Q: The target is a bacterial metallopeptidase family protein: MDSSDRKSRRDEFDDLLRDAIEKLPPEVRRLVDEVPIIVDDEPWPELLREMNLPVSSESDLCGLHWGIPLNEKSSMSDQPDTPRIHLFRGPIVRLAGSNRRELKRQIQITLIHEIGHLFGLTEERLAELGYE

The starting binder is a nanobody: QVQLQESGGGLVQAGGSLRLSCAASGYSVSFYDIGWYRQAPGKEREFVAAIFRGGTTVYADSVKGRFTISRDNAKNTVYLQMNSLKPEDTAVYYCAAIPSGPGGLRYWGQGTQVTVSS

In silico complex, binder last:
């Protein structure tokens, strides 16, 4: 795959992600309006170490949220981390394979699960939103 | 909230085998990255193996070649097949969903004891 093909695939991913964000159910959209959604190609080494995962290309993490879930903040919160969501293009594309419909689906699933965990939504609630 | 239950631990002689199970309820294991971790007395909990939702697996160096992680979506269960067990594998083994960054490993099972006698 040459560099022009890699750039085109990144653009396709980013367009599908933008579309997924725009189509979030209204109650979810309001929750995430102030939270950055950051896209990287691969998980970085320091992240993997903090998650107690091997620093290896095989640690195929699709996404994460950063920060203490809002429903679990305590009166003794001393960590001023800004909430944010990360998605990783490489792992998501590898999971989806070459099918554009499946890529769109995996982007949606990854996005809503990270949102759900950041905002403390239950797995039952996530299933009700149609993002199983 | 997600519920994970480990089982399959026990006493086994060195060189023997055990299969641990991590059964999930309230969600499909196919949506999560699932990891096995272990904690020996007086030591910190350490990574053993993980299976990512795309099927990729990763192992700690100390168990590579001896342990195999797998997922059975029909039974909603993740397994850890442990072969060629050594006394240093003695620990409480925990499964966990791996959903998030720092401070985010929040879905642990109660653990299952594995004791390997020499």

Numbering each chain sequentially rather than by an antibody scheme, how does the binder sit?

A: Every structure and binding outcome here is computed, not measured. In CDR1, Tyr27, Phe31 and Tyr32 rest against target His113, His117, Glu123 and Glu132. CDR2 and framework residues Tyr37 and Phe47 cover the target loop from Asn52 to Leu61. CDR3 reaches target Glu50, Leu53 and the strand carrying His65 and Trp66.

Q: Is the binder weaker or stronger with p.Pro99Ser?

A: Stronger, as predicted, so it becomes the current lead. In CDR3, Pro99 only grazes target Leu64, whereas Ser99 hydrogen-bonds through its backbone to target His65. Proline lacks a backbone NH, so replacing it plausibly helps the loop pair with the strand. Binder Phe31 also gains contact with target Ile109.

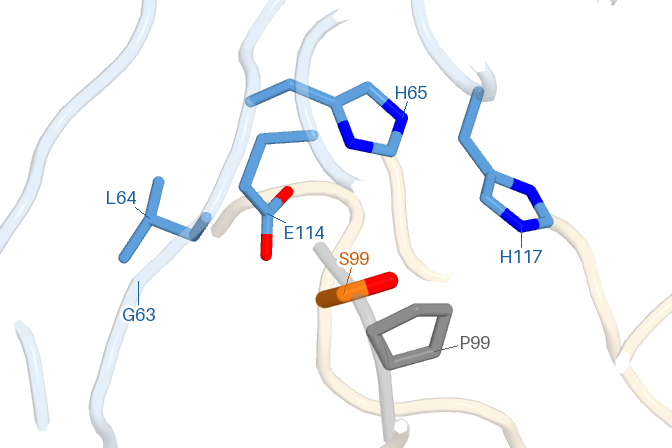
Close-up of p.Pro99Ser with target Leu64 and His65, showing the old side chain in gray, the new in orange and target residues in blue. Dashes in these pictures mark polar contacts in a single prediction; the text goes by what most predictions agree on, which may be fewer bonds.

Q: What does p.Tyr107Trp do to binding?

A: Nothing, by prediction, and the lead stands. Tyr107 in CDR3 brushes target Pro69 and Glu72, and tryptophan finds no lasting partner, suggesting a peripheral position.

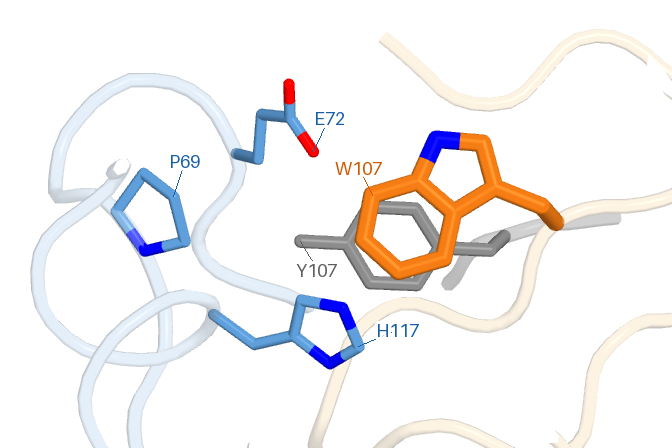
The p.Tyr107Trp substitution beside target Pro69, Glu72 and His117.

Q: Say we introduce p.Tyr27Arg + p.Tyr32Glu. Gain, loss or no real change?

A: A predicted gain, and both CDR1 substitutions join the lead. Tyr27 lies against target Glu123; Arg27 instead contacts target His117 and hydrogen-bonds to the backbone of Gly116 and Leu121. Tyr32 touches target His113 and His117 but hydrogen-bonds only to His117, while Glu32 bonds to both. Polar partners may suit this patch, though neither substitution is tested alone.

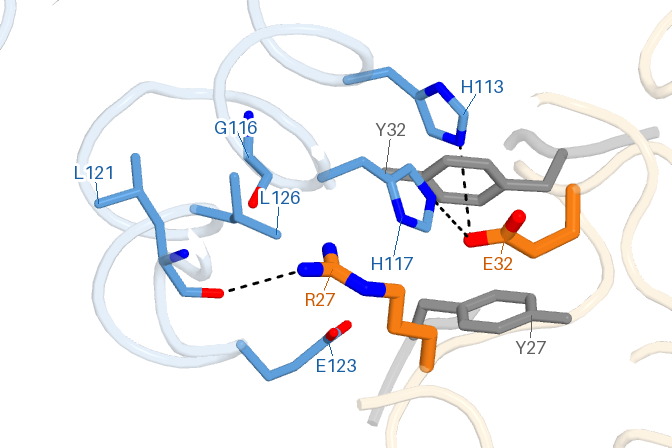
The p.Tyr27Arg + p.Tyr32Glu pair with target His113, Gly116, His117 and Leu121.

Q: Keep or toss p.Thr56Ser?

A: Either, since modelled binding is about the same; the lead retains threonine. This CDR2 position trades packing against target Glu58 and Asp60 for a hydrogen bond to the Glu58 backbone, apparently an even exchange.

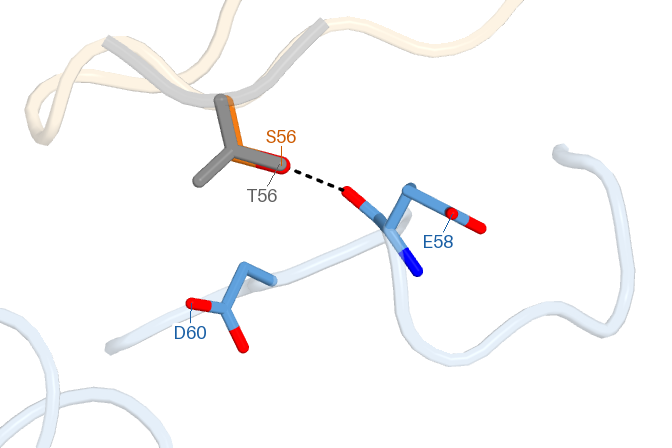
The p.Thr56Ser substitution beside target Glu58 and Asp60.

Q: Weaker or stronger with p.Arg53Tyr + p.Gly101Leu + p.Leu105Asp?

A: Predicted weaker, so the mutant is dropped. In CDR2, Arg53 contacts target Cys62 and Leu95; tyrosine moves to Ile109, His113 and Tyr131, preserving a hydrogen bond to target Thr110. In CDR3, Leu101 loses glycine's backbone bond to target His65, while position 105 has no stable contact either way. The binder shifts, and blame cannot be assigned to one substitution.

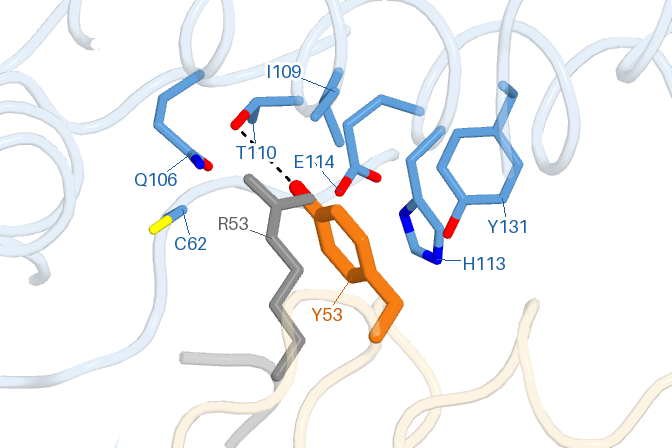
The p.Arg53Tyr substitution among target Cys62, Ile109, Thr110, His113 and Tyr131.

Q: Briefly, what is the consequence of p.Ser28Ala?

A: None is predicted, so serine stays. Ser28 in CDR1 skims target Glu123, and alanine hydrogen-bonds to it through the backbone, suggesting that the hydroxyl is dispensable.

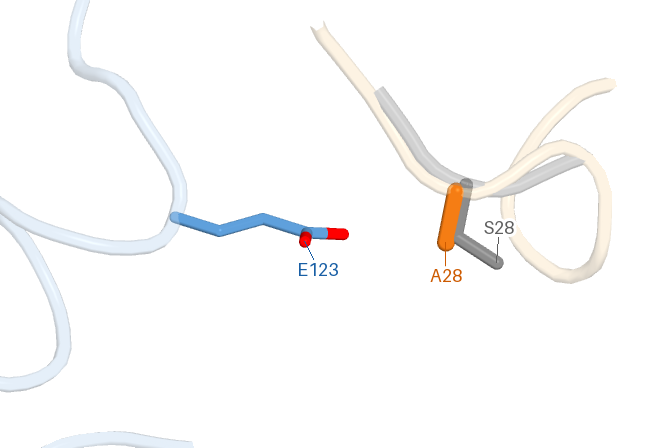
The p.Ser28Ala substitution beside target Glu123.

Q: Suppose we make p.Gly26Arg + p.Ala50Ile + p.Pro102Met. Gain, loss or no real change?

A: A computed loss, leaving the lead unchanged. Binder positions 26 and 50 remain at the fringes of target Glu123 and Leu53, respectively. In CDR3, Pro102 nestles against target Leu47 and Trp66, whereas methionine meets Gly67 instead. Losing that compact hydrophobic fit is a plausible cause, though it is not isolated.

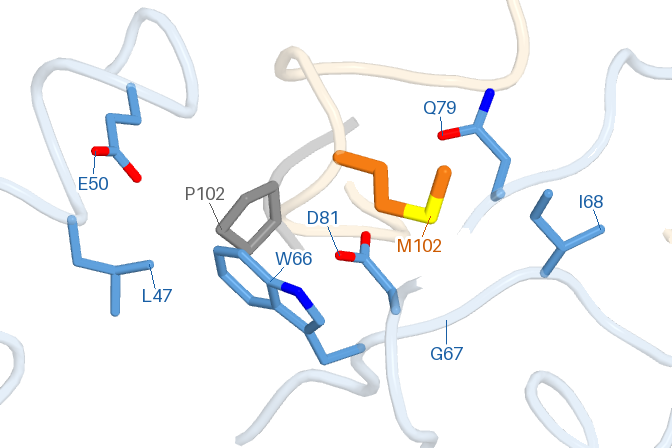
The p.Pro102Met substitution with target Leu47, Trp66 and Gly67.

Q: Keep or toss p.Phe31Ser + p.Val58Asn?

A: Toss; predicted binding worsens greatly. Phe31 in CDR1 lies against target Ile109, Tyr131 and Glu132. Serine gives up that packing, although it hydrogen-bonds to target Glu123. In CDR2, Asn58 retains valine's contact with target Pro54 but loses Glu58. Both substitutions remove nonpolar surface, which may explain the drop.

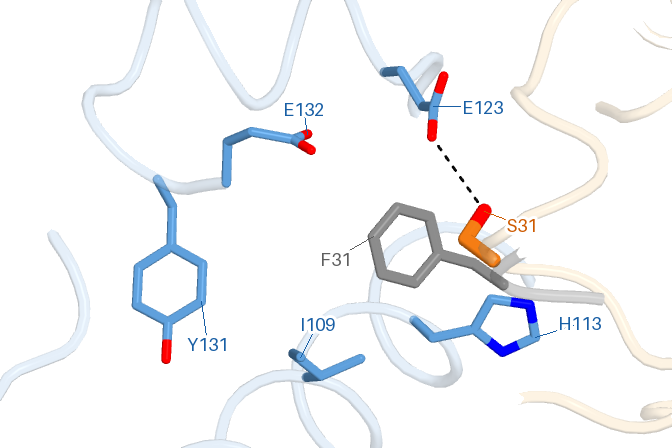
The p.Phe31Ser substitution among target Ile109, His113, Glu123, Tyr131 and Glu132.

Q: Weaker or stronger with p.Phe31Arg?

A: Neither, as modelled, so the lead stands. Arginine loses the ring's contact with target Ile109 but still lies along Tyr131 and Glu132, adding a hydrogen bond to the latter's backbone. Its long side chain seems able to stand in for the ring.

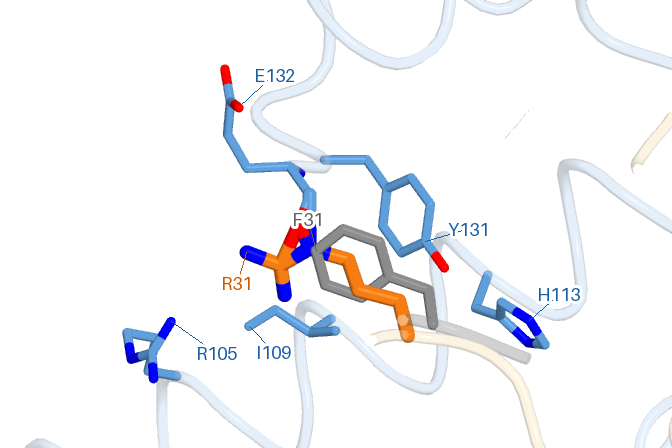
The p.Phe31Arg substitution with target Arg105, Ile109, Tyr131 and Glu132.

Q: How would you sum up the effect of p.Tyr59Ile + p.Ile98Ser + p.Ser100Tyr?

A: A steep predicted decline, and the mutant is discarded. In the current lead, CDR3's Ile98 contacts target Leu53, its Ser100 hydrogen-bonds to target His65, and CDR2's Tyr59 grazes target Pro54. The mutant cannot be placed reliably, so there are no new contacts to explain the result.

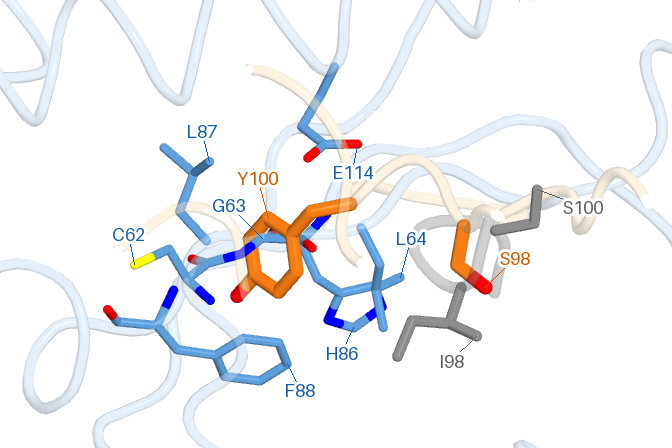
The p.Ile98Ser + p.Ser100Tyr substitutions laid onto the earlier design's pose, with target Cys62, Gly63, Leu64 and Phe88.

Q: Say the binder carries p.Val29Phe + p.Thr56Ser. Gain, loss or no real change?

A: No real change is expected, and the pair is set aside. Neither valine nor phenylalanine at CDR1 position 29 engages the target consistently. Binder Ser56 again swaps packing for a hydrogen bond to the backbone of target Glu58.

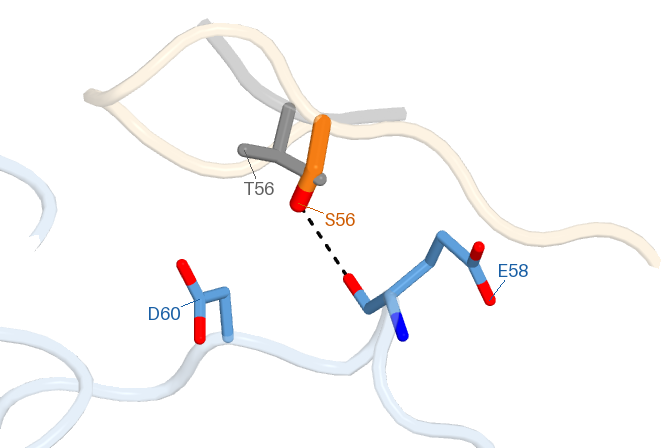
The p.Thr56Ser substitution in this pair, with target Glu58 and Asp60.

Q: Keep or toss p.Thr57Ala?

A: Either; computed binding is essentially unaffected, and the lead stays. Thr57 in CDR2 hardly reaches target Glu58, so alanine, with no persistent contact, probably has little to lose.

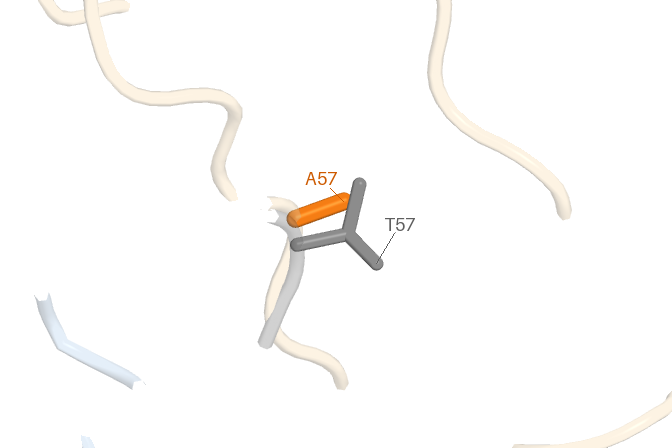
The p.Thr57Ala substitution, with no target residue near enough to draw.

Q: Weaker or stronger with p.Arg27Gly + p.Ser100Pro + p.Pro102Leu?

A: Much weaker in the prediction, so none is kept. Gly27 loses arginine's bonds to target Gly116 and Leu121. Pro100 touches target Leu64 and Trp66 but lacks serine's bond to His65, and binder Ser99 loses its backbone pairing too. Leu102 leaves target Leu47 and Trp66, merely brushing Gln79. Disturbing CDR1 and CDR3 together may account for the size of the loss.

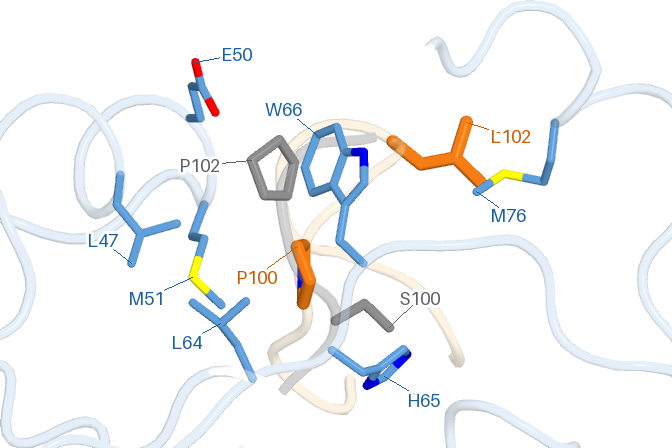
The p.Ser100Pro + p.Pro102Leu substitutions with target Leu47, Leu64, His65 and Trp66.

Q: In brief, what follows from p.Arg27Tyr + p.Val58Asn + p.Ser99Gly?

A: A modelled decline, so the lead holds. Tyr27 keeps the bond to target Leu121 and adds packing around His113 and Glu123, but loses the Gly116 bond. Binder Asn58 again loses target Glu58. Gly99 preserves backbone pairing with target His65, which suggests that pairing needs no serine side chain. The contacts single out no culprit.

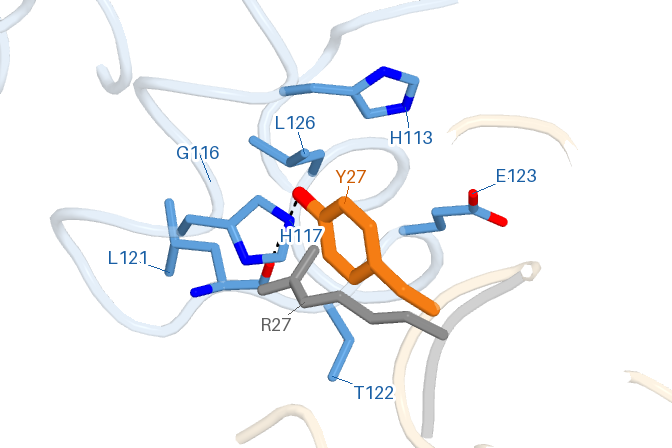
The p.Arg27Tyr substitution among target His113, His117, Leu121, Thr122 and Glu123.

Q: Suppose we combine p.Phe31Arg + p.Thr56Ser. Gain, loss or no real change?

A: No real change is predicted, and the lead remains. Of phenylalanine's packing partners, Arg31 retains only target Glu132, while binder Ser56 loosens against target Glu58 and Asp60. The outcome matches each substitution alone, despite the thinner contacts.

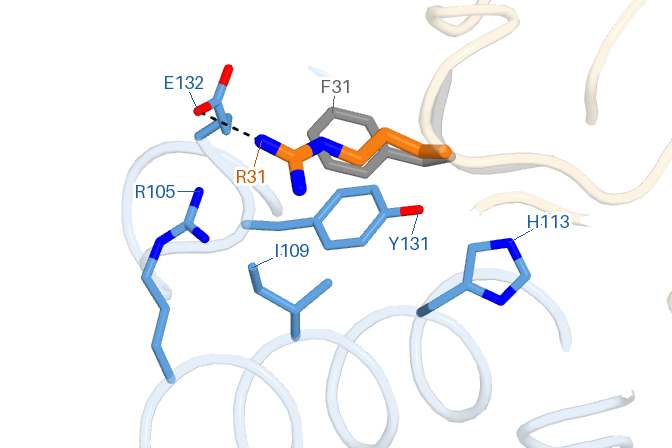
The p.Phe31Arg substitution in this pair, with target Ile109, His113, Tyr131 and Glu132.

Q: Keep or toss p.Phe52Asn + p.Tyr59His?

A: Toss; expected binding is far worse. Phe52 in CDR2 covers target Ser59, Asp60 and Leu61. The mutant sits differently, with Asn52 against target Glu132 and His59 just reaching target Arg101 rather than Pro54. The aromatic ring at 52 may anchor the original orientation, but the two substitutions are not separated.

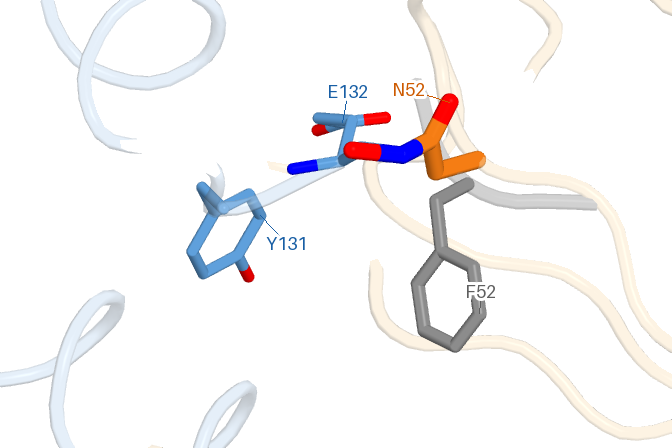
The p.Phe52Asn substitution with target Tyr131 and Glu132, the old binder laid onto the new pose.

Q: Weaker or stronger with p.Val29Phe + p.Phe31Arg + p.Ile98Leu?

A: Predicted stronger, making this the current lead. Leu98 in CDR3 keeps isoleucine's contact with target Leu53 and adds Met51. Arg31 preserves packing against target Ile109, Tyr131 and Glu132 and forms a salt bridge with Glu132, despite the like charge of target Arg105 nearby. Binder Phe29 has no stable contact, and some hydrogen bonds elsewhere disappear. Earlier mutants with Phe29 or Arg31 are neutral, so Leu98 or the combination may be responsible; no mutant settles which.

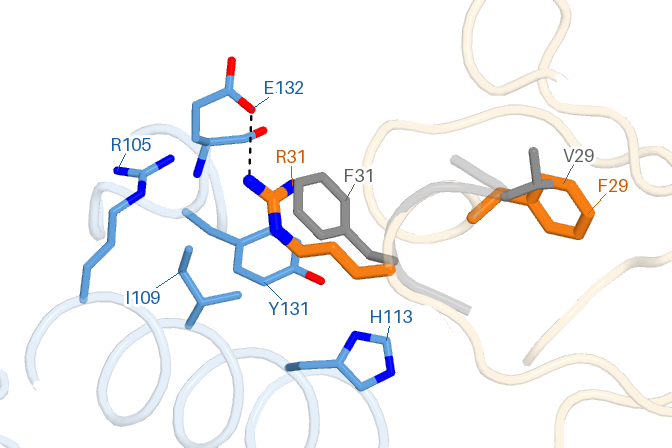
The p.Val29Phe + p.Phe31Arg substitutions with target Arg105, Ile109, Tyr131 and Glu132.

Q: Which design comes out best overall?

A: The one carrying p.Tyr27Arg + p.Val29Phe + p.Phe31Arg + p.Tyr32Glu + p.Ile98Leu + p.Pro99Ser. It is predicted to bind far better than the start, with a confidently modelled interface.

Its sequence is: QVQLQESGGGLVQAGGSLRLSCAASGRSFSREDIGWYRQAPGKEREFVAAIFRGGTTVYADSVKGRFTISRDNAKNTVYLQMNSLKPEDTAVYYCAALSSGPGGLRYWGQGTQVTVSS

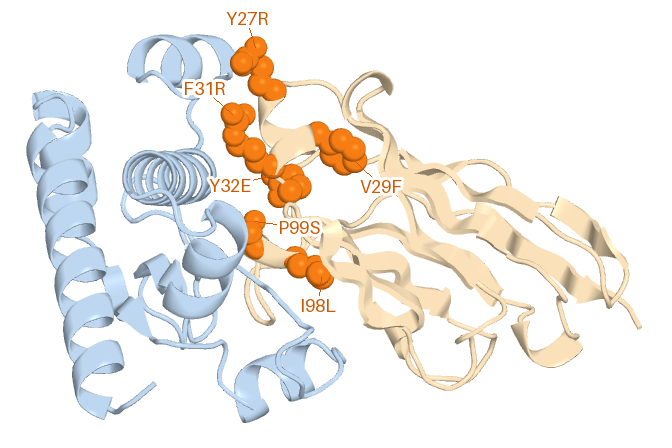
The whole final complex, with the target pale blue, the binder pale orange and side chains that differ from the start as orange spheres.

Q: What does this target want from a binder?

A: The predictions favor a CDR3 whose backbone at 99 can pair with target His65, as it does with serine. Hydrophobic side chains flank that pairing: Leu98 against target Met51 and Leu53, and compact Pro102 against target Leu47 and Trp66.

In CDR1, they favor a large residue at 31, phenylalanine or arginine, against target Tyr131 and Glu132. They also favor Arg27 together with Glu32, whose bonds to target His113 and His117 persist while the arginine's contacts vary. Nonpolar Phe47, Phe52 and Val58 cover the target loop from Asn52 to Leu61, and binder Arg53 reaches target Cys62 and Leu95.

Binder positions 28, 29, 56, 57 and 107 tolerate the substitutions tried. The predictions caution against small polar residues at 31, 52, 58 or 98 and against remodelling positions 100 to 102, although each warning comes from mutants carrying several substitutions.